Edits to a minibinder against phosphoglycerate mutase

The target is phosphoglycerate mutase from Paracoccaceae.

Target sequence: MRHTHADWAPGQDDHARPLSPRGQDEARRLGNWLRKSGHLPSHALVSDAKRTGQSFAALALSCPADALAELYLAEPASLRAAINAQRNTDCLLLLAHNPGIAELASALVQTPPAHAAFYTYPPGATLVLNCDPQGGTAQLIDFTTPADLAPQKRAPKGPI

Starting binder sequence: MKNITKEEFLAAYEEYKKANAKHADQVERGFKKLMKKGTFFELFLEWRAEGLSDEQVFQEYLLS

The predicted pose of the binder on its target:
């Protein structure tokens, strides 16, 4: 999962940049979707950035979570190393940033979803995979974005 | 009011990349991927019309 929509403030440290009111609502809708679809994580690895921590909190999940500095703007190799360290987890949530999370998603999935937003991987983009614990590629189970979950009259374009 | 040219867009990207030099390799890989799809410049213009700054659009697509 990529964190949901975050506010932009001039001169603000990026690590401290918070979710927008929209991003809070998007994460709440993603949490509802995870519960309704049965994609409930048993453990979460979350970047220690403000916006990723706030995204996880707004999901309202009951699973334990680790806030990890090494996940902040991490390369795909660092993200994959964190997944591999979490052996015997029934369902692992990884909550991080672009471009690393989008590049990892493309590298893991055997066949990419037929969803136009998969390649832009907008805020709140969520990929669900069935992974072999021994590694390798993973089977696509589901892919959604906040735009797919909105009861909106107008869906936003792109990552905002 | 009318938007920037493609040349001005590319110059704005180079300024963003300089400002984010610590992540230059990630930023460049992402930019090349988005440009290969052929739609990023049009999307960038759409978000500028919505009132977003150049830096804000690049950060949302490339490093966020």
């Amino acid at each position: 999962m990529r964190h949901t929509h975050a506010d932009w403030a001039p001169g603000q440290d990026d690590h401290a940049r918070p979710l927008s009111p929209r991003g809070q609502d998007e994460a709440r809708r993603l949490g509802n979707w995870l519960r309704k679809s049965g994609h409930l994580p048993s453990h979460a690895l979350v970047s220690d950035a403000k916006r990723t921590g706030q995204s996880f909190a707004a999901l309202a999940l009951s699973c334990p979570a680790d806030a990890l500095a090494e996940l902040y703007l991490a390369e795909p190799a660092s993200l994959r190393a964190a997944i591999n360290a979490q052996r015997n987890t029934d369902c692992l949530l990884l909550l991080a940033h672009n471009p690393g999370i989008a590049e990892l998603a493309s590298a893991l999935v055997q066949t990419p979803p037929a969803h136009a937003a998969f390649y832009t991987y907008p805020p709140g983009a969520t990929l669900v995979l069935n992974c072999d614990p021994q590694g390798g590629t993973a089977q696509l189970i589901d892919f959604t974005t906040p735009a797919d979950l909105a009861p909106q009259k107008r869906a936003p374009k792109g990552p905002i | 009011m009318k938007n920037i040219t493609k040349e001005e867009f590319l110059a704005a990207y180079e300024e963003y990349k300089k400002a984010n030099a610590k992540h230059a390799d990630q930023v460049e890989r992402g930019f090349k991927k988005l440009m290969k799809k052929g739609t990023f410049f049009e999307l960038f213009l759409e978000w500028r019309a919505e009132g977003l700054s150049d830096e804000q659009v690049f950060q949302e697509y490339l490093l966020s």

All structures and binding effects described here are computed, and none is measured.

Round 1. Changing the binder's tyrosine 61 to glutamine leaves its predicted hold on the target about as it was. In helix 4, Tyr61 rests against target Pro159, a common pairing of rings. Glutamine finds no lasting partner, and the salt bridge from binder Glu60 to target Arg17 also goes. Neither contact appears essential here, and the starting sequence remains the working design.

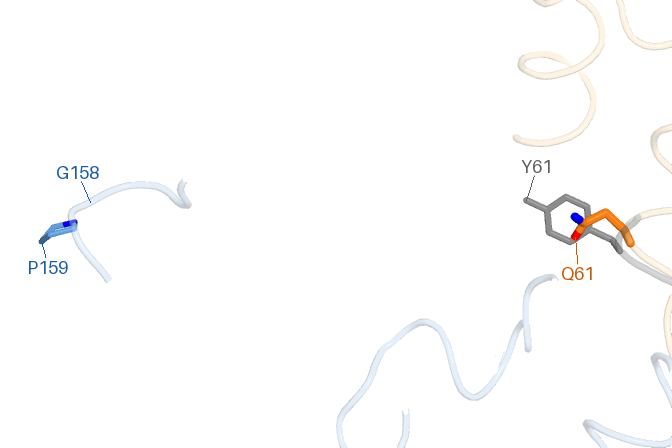
Tyrosine 61 to glutamine near target Gly158 and Pro159, with the old side chain gray, the new one orange and target residues blue. Only one of the repeated predictions is pictured each time, with dashes for its possible hydrogen bonds; the text goes by what most predictions agree on, which may be fewer bonds.

Round 2. Editing leucine 52 to phenylalanine makes no appreciable difference to predicted binding. This loop residue trades target Ile160 for Trp8, Ala9 and Pro10 as the binder shifts, while binder Trp47 leaves target Gly158. The larger ring seems to exchange one patch of packing for another of similar worth. The working design keeps Leu52.

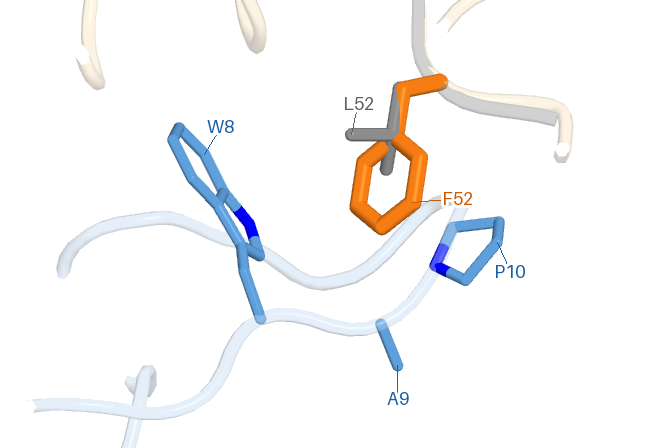
Leucine 52 to phenylalanine beside target Trp8, Ala9 and Pro10, with the old binder laid onto the new pose.

Round 3. After the edit of tryptophan 47 to isoleucine, the binder is expected to engage the target about as readily as before. From helix 3, the broad tryptophan ring covers target Lys157, Gly158 and Ile160, contacts that isoleucine does not keep. Several other contacts lapse, but binder Ser64 gains hydrogen bonds to target His3 and Arg17, and binder Glu60 meets target Pro123, which may compensate. The edit is not carried forward.

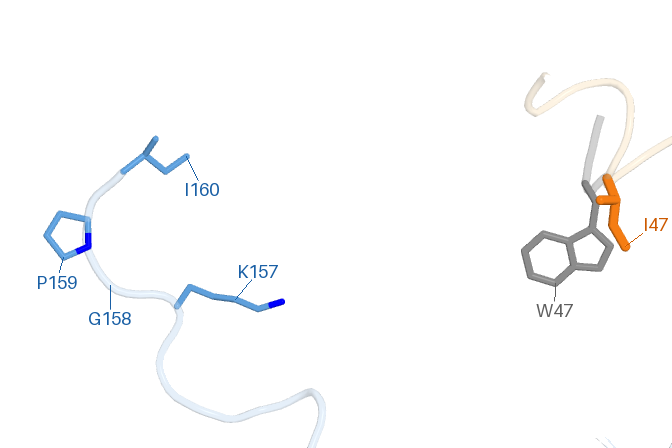
Tryptophan 47 to isoleucine, with target Lys157, Gly158, Pro159 and Ile160.

Round 4. If the binder takes the edit glutamate 60 to serine, the complex is predicted to be about as stable as before. In helix 4, Glu60 forms a salt bridge with target Arg17 and a backbone hydrogen bond to target Arg2. Serine gives up both, stays against target Pro159 and hydrogen-bonds to target Trp8. A small polar residue can apparently stand in for the acid, though the working design keeps Glu60.

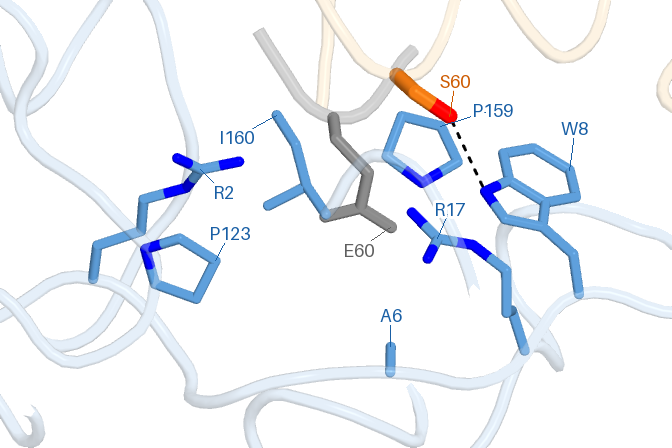
Glutamate 60 to serine among target residues including Arg2, Trp8, Arg17 and Pro159.

Round 5. The edit glutamine 26 to phenylalanine is predicted to disfavor complex formation. Gln26, in helix 2, hydrogen-bonds to the backbone of target Leu73 and lies against target Glu75 and Pro99. The edited binder cannot be placed reliably, so its contacts are unknown. A rigid aromatic ring may be too bulky for this spot, and the edit is dropped.

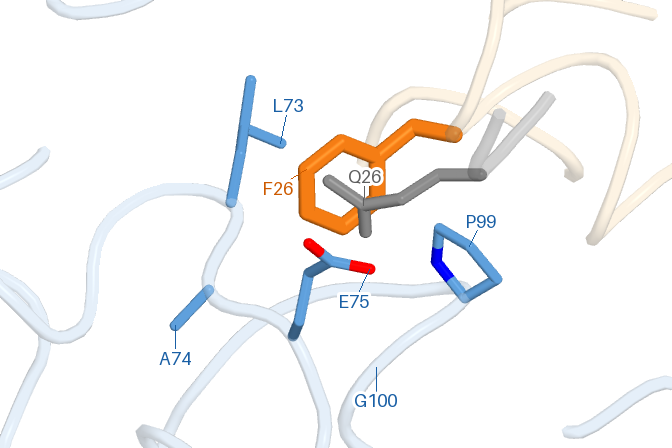
Glutamine 26 to phenylalanine, with target residues including Leu73, Glu75 and Pro99.

Round 6. With leucine 62 changed to lysine, the binder is predicted to grip the target worse. Leu62, in helix 4, only grazes target Asn98 and Pro99, and the lysine variant yields no trustworthy arrangement of the complex. So little contact does not explain the loss. Perhaps a long, charged side chain disturbs the binder's own packing or is costly to shield from water. Leu62 stays.

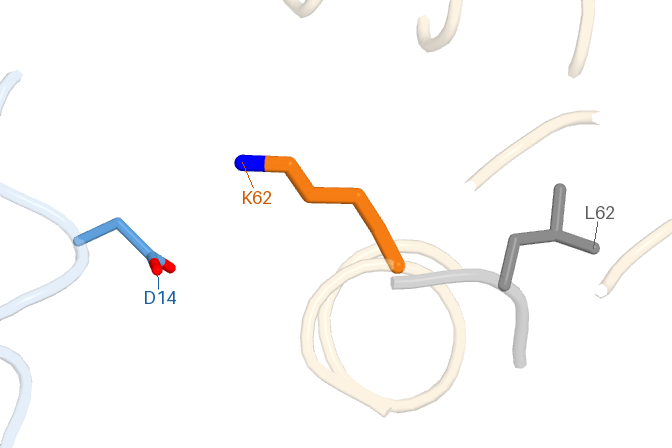
Leucine 62 to lysine, shown with target Asp14.

Round 7. Changing glutamine 26 to valine leaves the modelled hold about level with that of the working design. Valine's side chain cannot hydrogen-bond to target Leu73, but it leans on that residue as the binder shifts, and binder Lys33 gains a salt bridge to target Glu103. The hydrogen bond thus looks replaceable, which supports size or shape as the difficulty with phenylalanine. The working design retains Gln26.

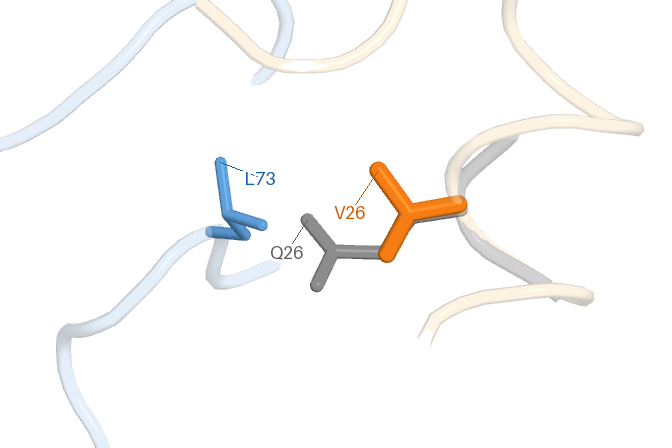
Glutamine 26 to valine beside target Leu73, with the old binder laid onto the new pose.

Round 8. Editing leucine 62 to valine makes the design bind much the same in the prediction. Like leucine, valine only brushes target Asn98 and Pro99. Nearby, binder Ser64 exchanges a hydrogen bond to target Arg2 for bonds to His3 and Arg17, and binder Glu60 loses its salt bridge. Set beside the lysine result, this suggests that nonpolar character matters more here than exact size. The edit is not kept.

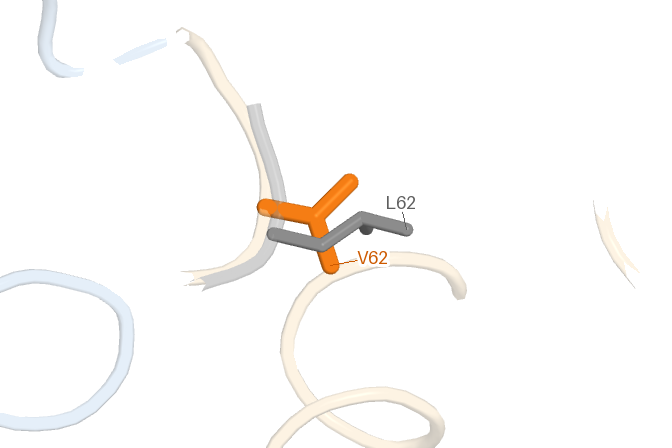
Leucine 62 to valine, with no target residue close enough to be drawn.

Round 9. Following the edit of lysine 37 to isoleucine, the binder is expected to bind about as readily as before. Either side chain reaches from its loop to lie against target Tyr119. Lysine has a long hydrocarbon stem beneath its charge, so the two may offer the ring a similar surface. Lys37 remains in the working design.

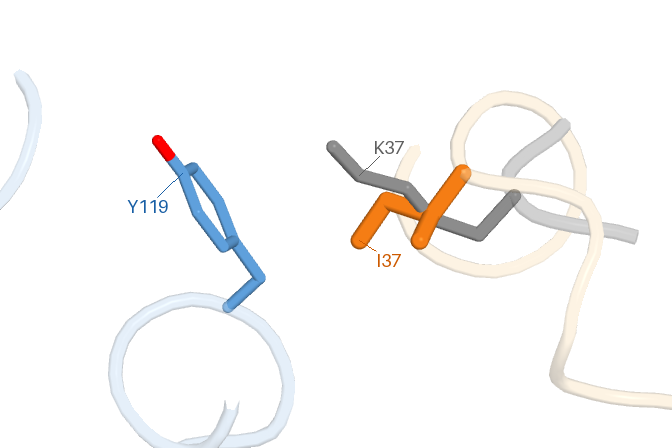
Lysine 37 to isoleucine next to target Tyr119.

Round 10. Assuming the binder acquires the edit leucine 34 to alanine, the complex is predicted to be more stable. In helix 2, leucine only skims target Thr120, and alanine is likewise at the margin of Tyr119 and Thr120. Along the same helix, binder Arg29 now lies against target Glu103, and binder Lys33 gains contacts with target Ala102 and the Phe118 backbone, though some contacts elsewhere lapse. A small, helix-favoring residue may let helix 2 seat better. This variant becomes the working design.

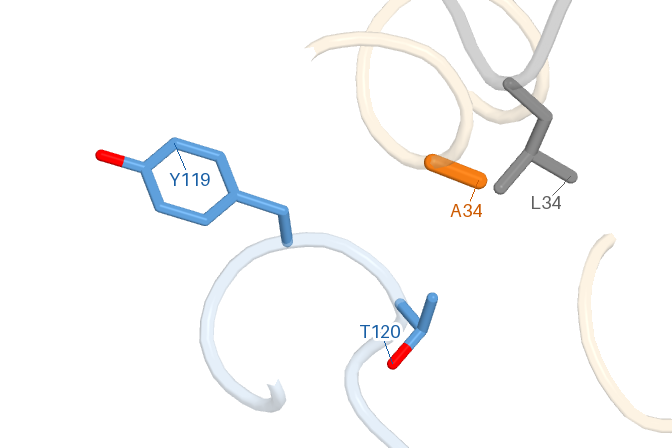
Leucine 34 to alanine near target Tyr119 and Thr120.

Round 11. The edit lysine 33 to leucine is predicted to favor complex formation. From helix 2, Lys33 touches target Ala102 and Tyr119 and hydrogen-bonds to target Ser106 and the Phe118 backbone. Leucine forfeits those bonds and nestles among Ala102, Glu103 and Tyr119, while binder Ala34 settles onto target Thr120. Hydrogen bonds do not always repay the cost of taking a charge out of water, which may be why leucine suits this patch. The edit joins Ala34 in the working design.

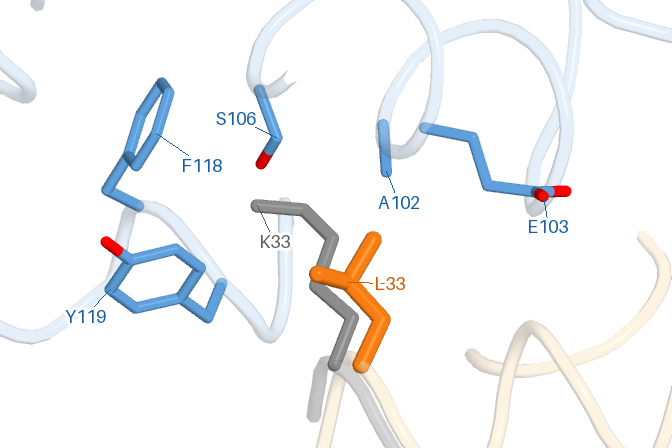
Lysine 33 to leucine, with target Ala102, Glu103, Ser106, Phe118 and Tyr119.

Round 12. With leucine 10 changed to tyrosine, the binder's computed grip is about the same. The position lies in helix 1, and neither residue makes sustained contact with the target, so the added ring and hydroxyl have no evident way to contribute. The working design keeps Leu10.

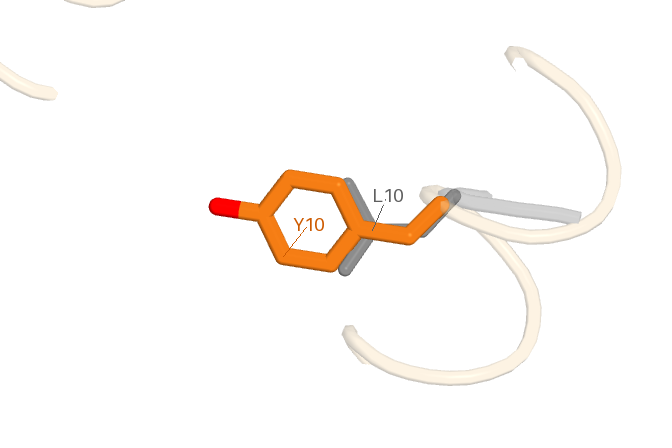
Leucine 10 to tyrosine, with no target residue near enough to appear.

Round 13. Changing glutamine 56 to valine leaves the predicted hold essentially unchanged. Both side chains rest on target Trp8 from helix 4, and the surrounding contacts stay as they are. This contact seems to need only a modest surface against the ring, with no reward for valine's greater hydrophobicity. Gln56 is retained.

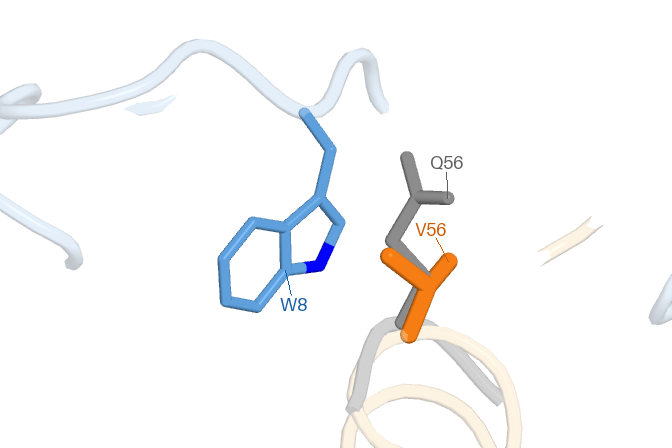
Glutamine 56 to valine beside target Trp8.

Round 14. Editing leucine 33 to tyrosine makes predicted binding far worse. Leucine fits among target Ala102, Glu103 and Tyr119, whereas the tyrosine variant has no dependable placement on the target. Lysine and leucine are both accommodated here, so the likely trouble is the broad, rigid ring. The working design keeps Leu33.

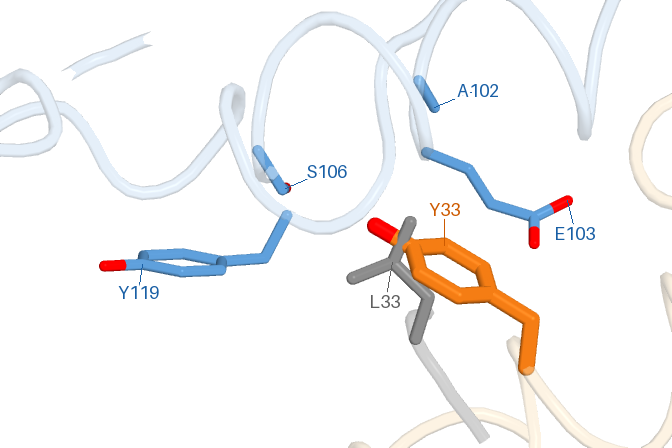
Leucine 33 to tyrosine, with target Ala102, Glu103, Ser106 and Tyr119.

Round 15. After the edit of leucine 63 to glutamate, the binder is expected to bind far less readily. In the terminal loop, Leu63 makes a nonpolar contact with target Leu73. Glutamate instead forms a salt bridge with target Arg17 and a backbone hydrogen bond to target Arg2. Meanwhile, binder Gln26, Arg29 and Leu33 lose contacts with target Leu73, Glu103 and Tyr119, respectively. The new charge pairing seems to come at the expense of how helix 2 sits, and the edit is dropped.

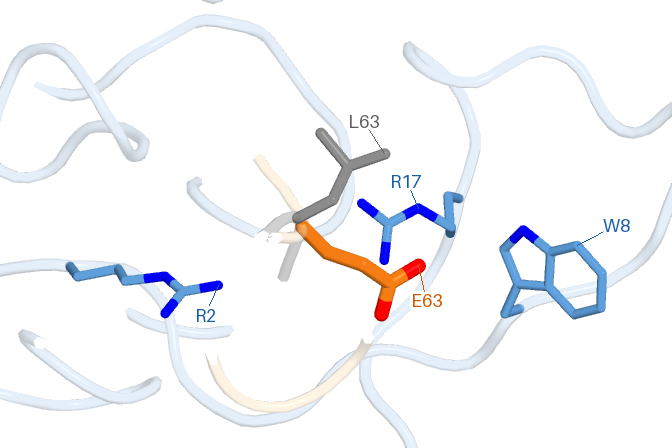
Leucine 63 to glutamate near target Arg2, Trp8 and Arg17, with the old binder laid onto the new pose.

Round 16. If the binder takes the edit glycine 30 to alanine, the complex is predicted to be less stable. Gly30, in helix 2, scarcely meets target Pro99, and alanine's methyl group presses against it. However, packing is lost between binder Arg29 and target Glu103, binder Ala34 and target Thr120, and binder Leu63 and target Leu73. The methyl may act as a wedge that holds the surfaces apart. Gly30 stays.

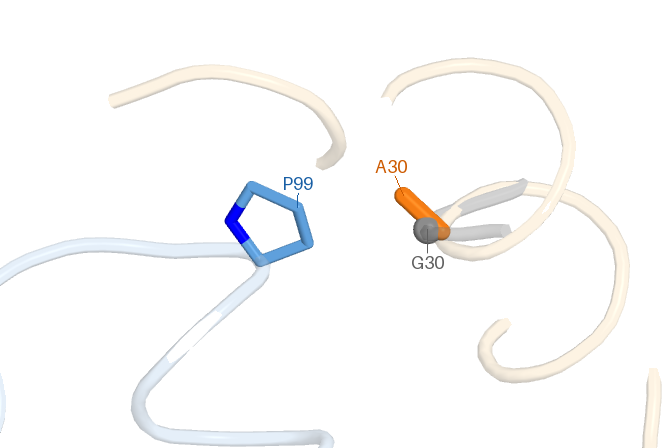
Glycine 30 to alanine next to target Pro99.

Round 17. The edit glutamate 60 to proline is predicted to disfavor complex formation strongly. In the working design, Glu60 forms salt bridges with target Arg2 and Arg17 and touches target Pro123. Proline keeps only the backbone hydrogen bond to Arg2, and binder Ser64 loses bonds to target Arg2 and His3. Because serine is tolerated in round 4, albeit in the starting design, lost charge is probably not the whole cause. Proline lacks a backbone amide hydrogen and may distort helix 4. The edit is set aside.

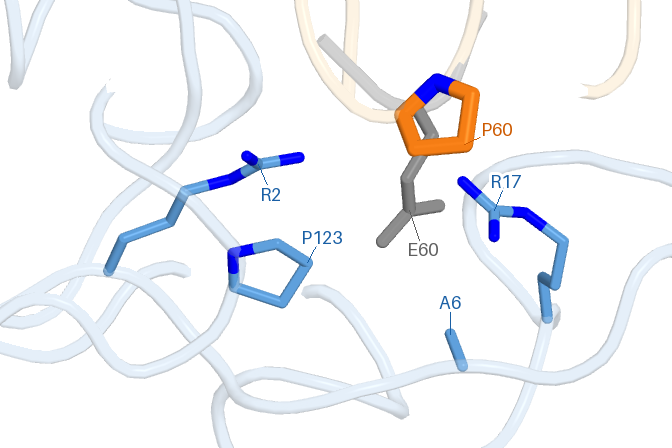
Glutamate 60 to proline, with target Arg2, Ala6, Arg17 and Pro123.

Round 18. With glutamine 59 changed to histidine, the binder is predicted to grip the target better. Both residues lie against target Trp8 from helix 4, but histidine adds a hydrogen bond to target Asp14. Binder Glu50 also comes to rest on target Gly158. Histidine plausibly suits the site because it offers a flat face to the tryptophan and a hydrogen-bond donor to the acid. The edit enters the working design.

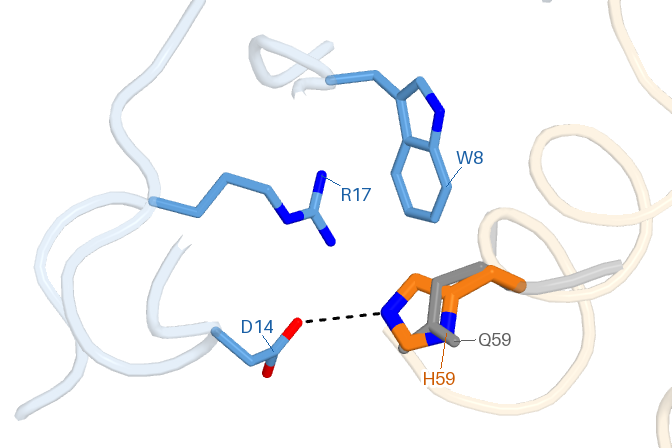
Glutamine 59 to histidine near target Trp8, Asp14 and Arg17.

The best design of the series combines leucine 34 to alanine, lysine 33 to leucine and glutamine 59 to histidine. It is predicted to bind far better than the start, and its interface is modelled with confidence.

Final binder sequence: MKNITKEEFLAAYEEYKKANAKHADQVERGFKLAMKKGTFFELFLEWRAEGLSDEQVFHEYLLS

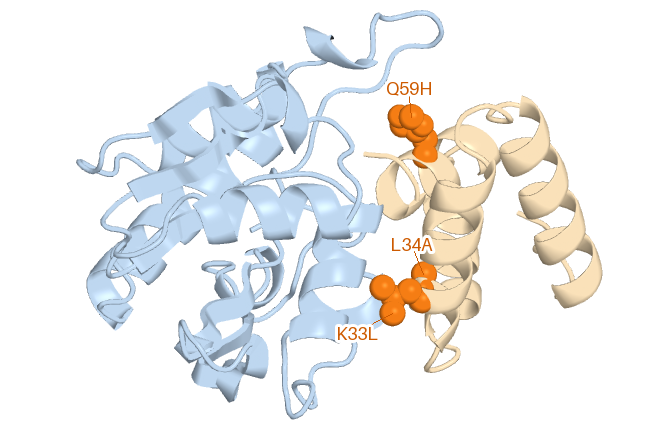
The whole final complex, with the target pale blue, the binder pale orange and the side chains that differ from the start as orange spheres.

Against this target, the predictions favor a binder whose helix 2 sits close to the surface. That means glycine at position 30 opposite target Pro99, leucine at 33 among target Ala102, Glu103 and Tyr119, and a small residue such as alanine at 34 beside target Thr120. Position 26 accepts glutamine or valine against target Leu73. Binder Arg29 pairs with target Glu75 and Glu103, although no edit tests its contribution.

In helix 4 and the terminal loop, the predictions favor histidine at 59 for target Trp8 and Asp14, a nonpolar residue at 62, and leucine at 63 against target Leu73. Binder Glu60 and Ser64 supply polar contacts around target Arg2 and Arg17, though serine does about as well at 60 in the starting design. The single substitutions tried at binder positions 10, 37, 47, 52, 56 and 61 change predicted binding little, even where they remove contacts.

The predictions advise against aromatic rings at binder positions 26 and 33, even a methyl group at 30, proline at 60, lysine at 62 and glutamate at 63. Overall, they favor side chains that fit the available space, and added contacts that leave the rest of the interface in place.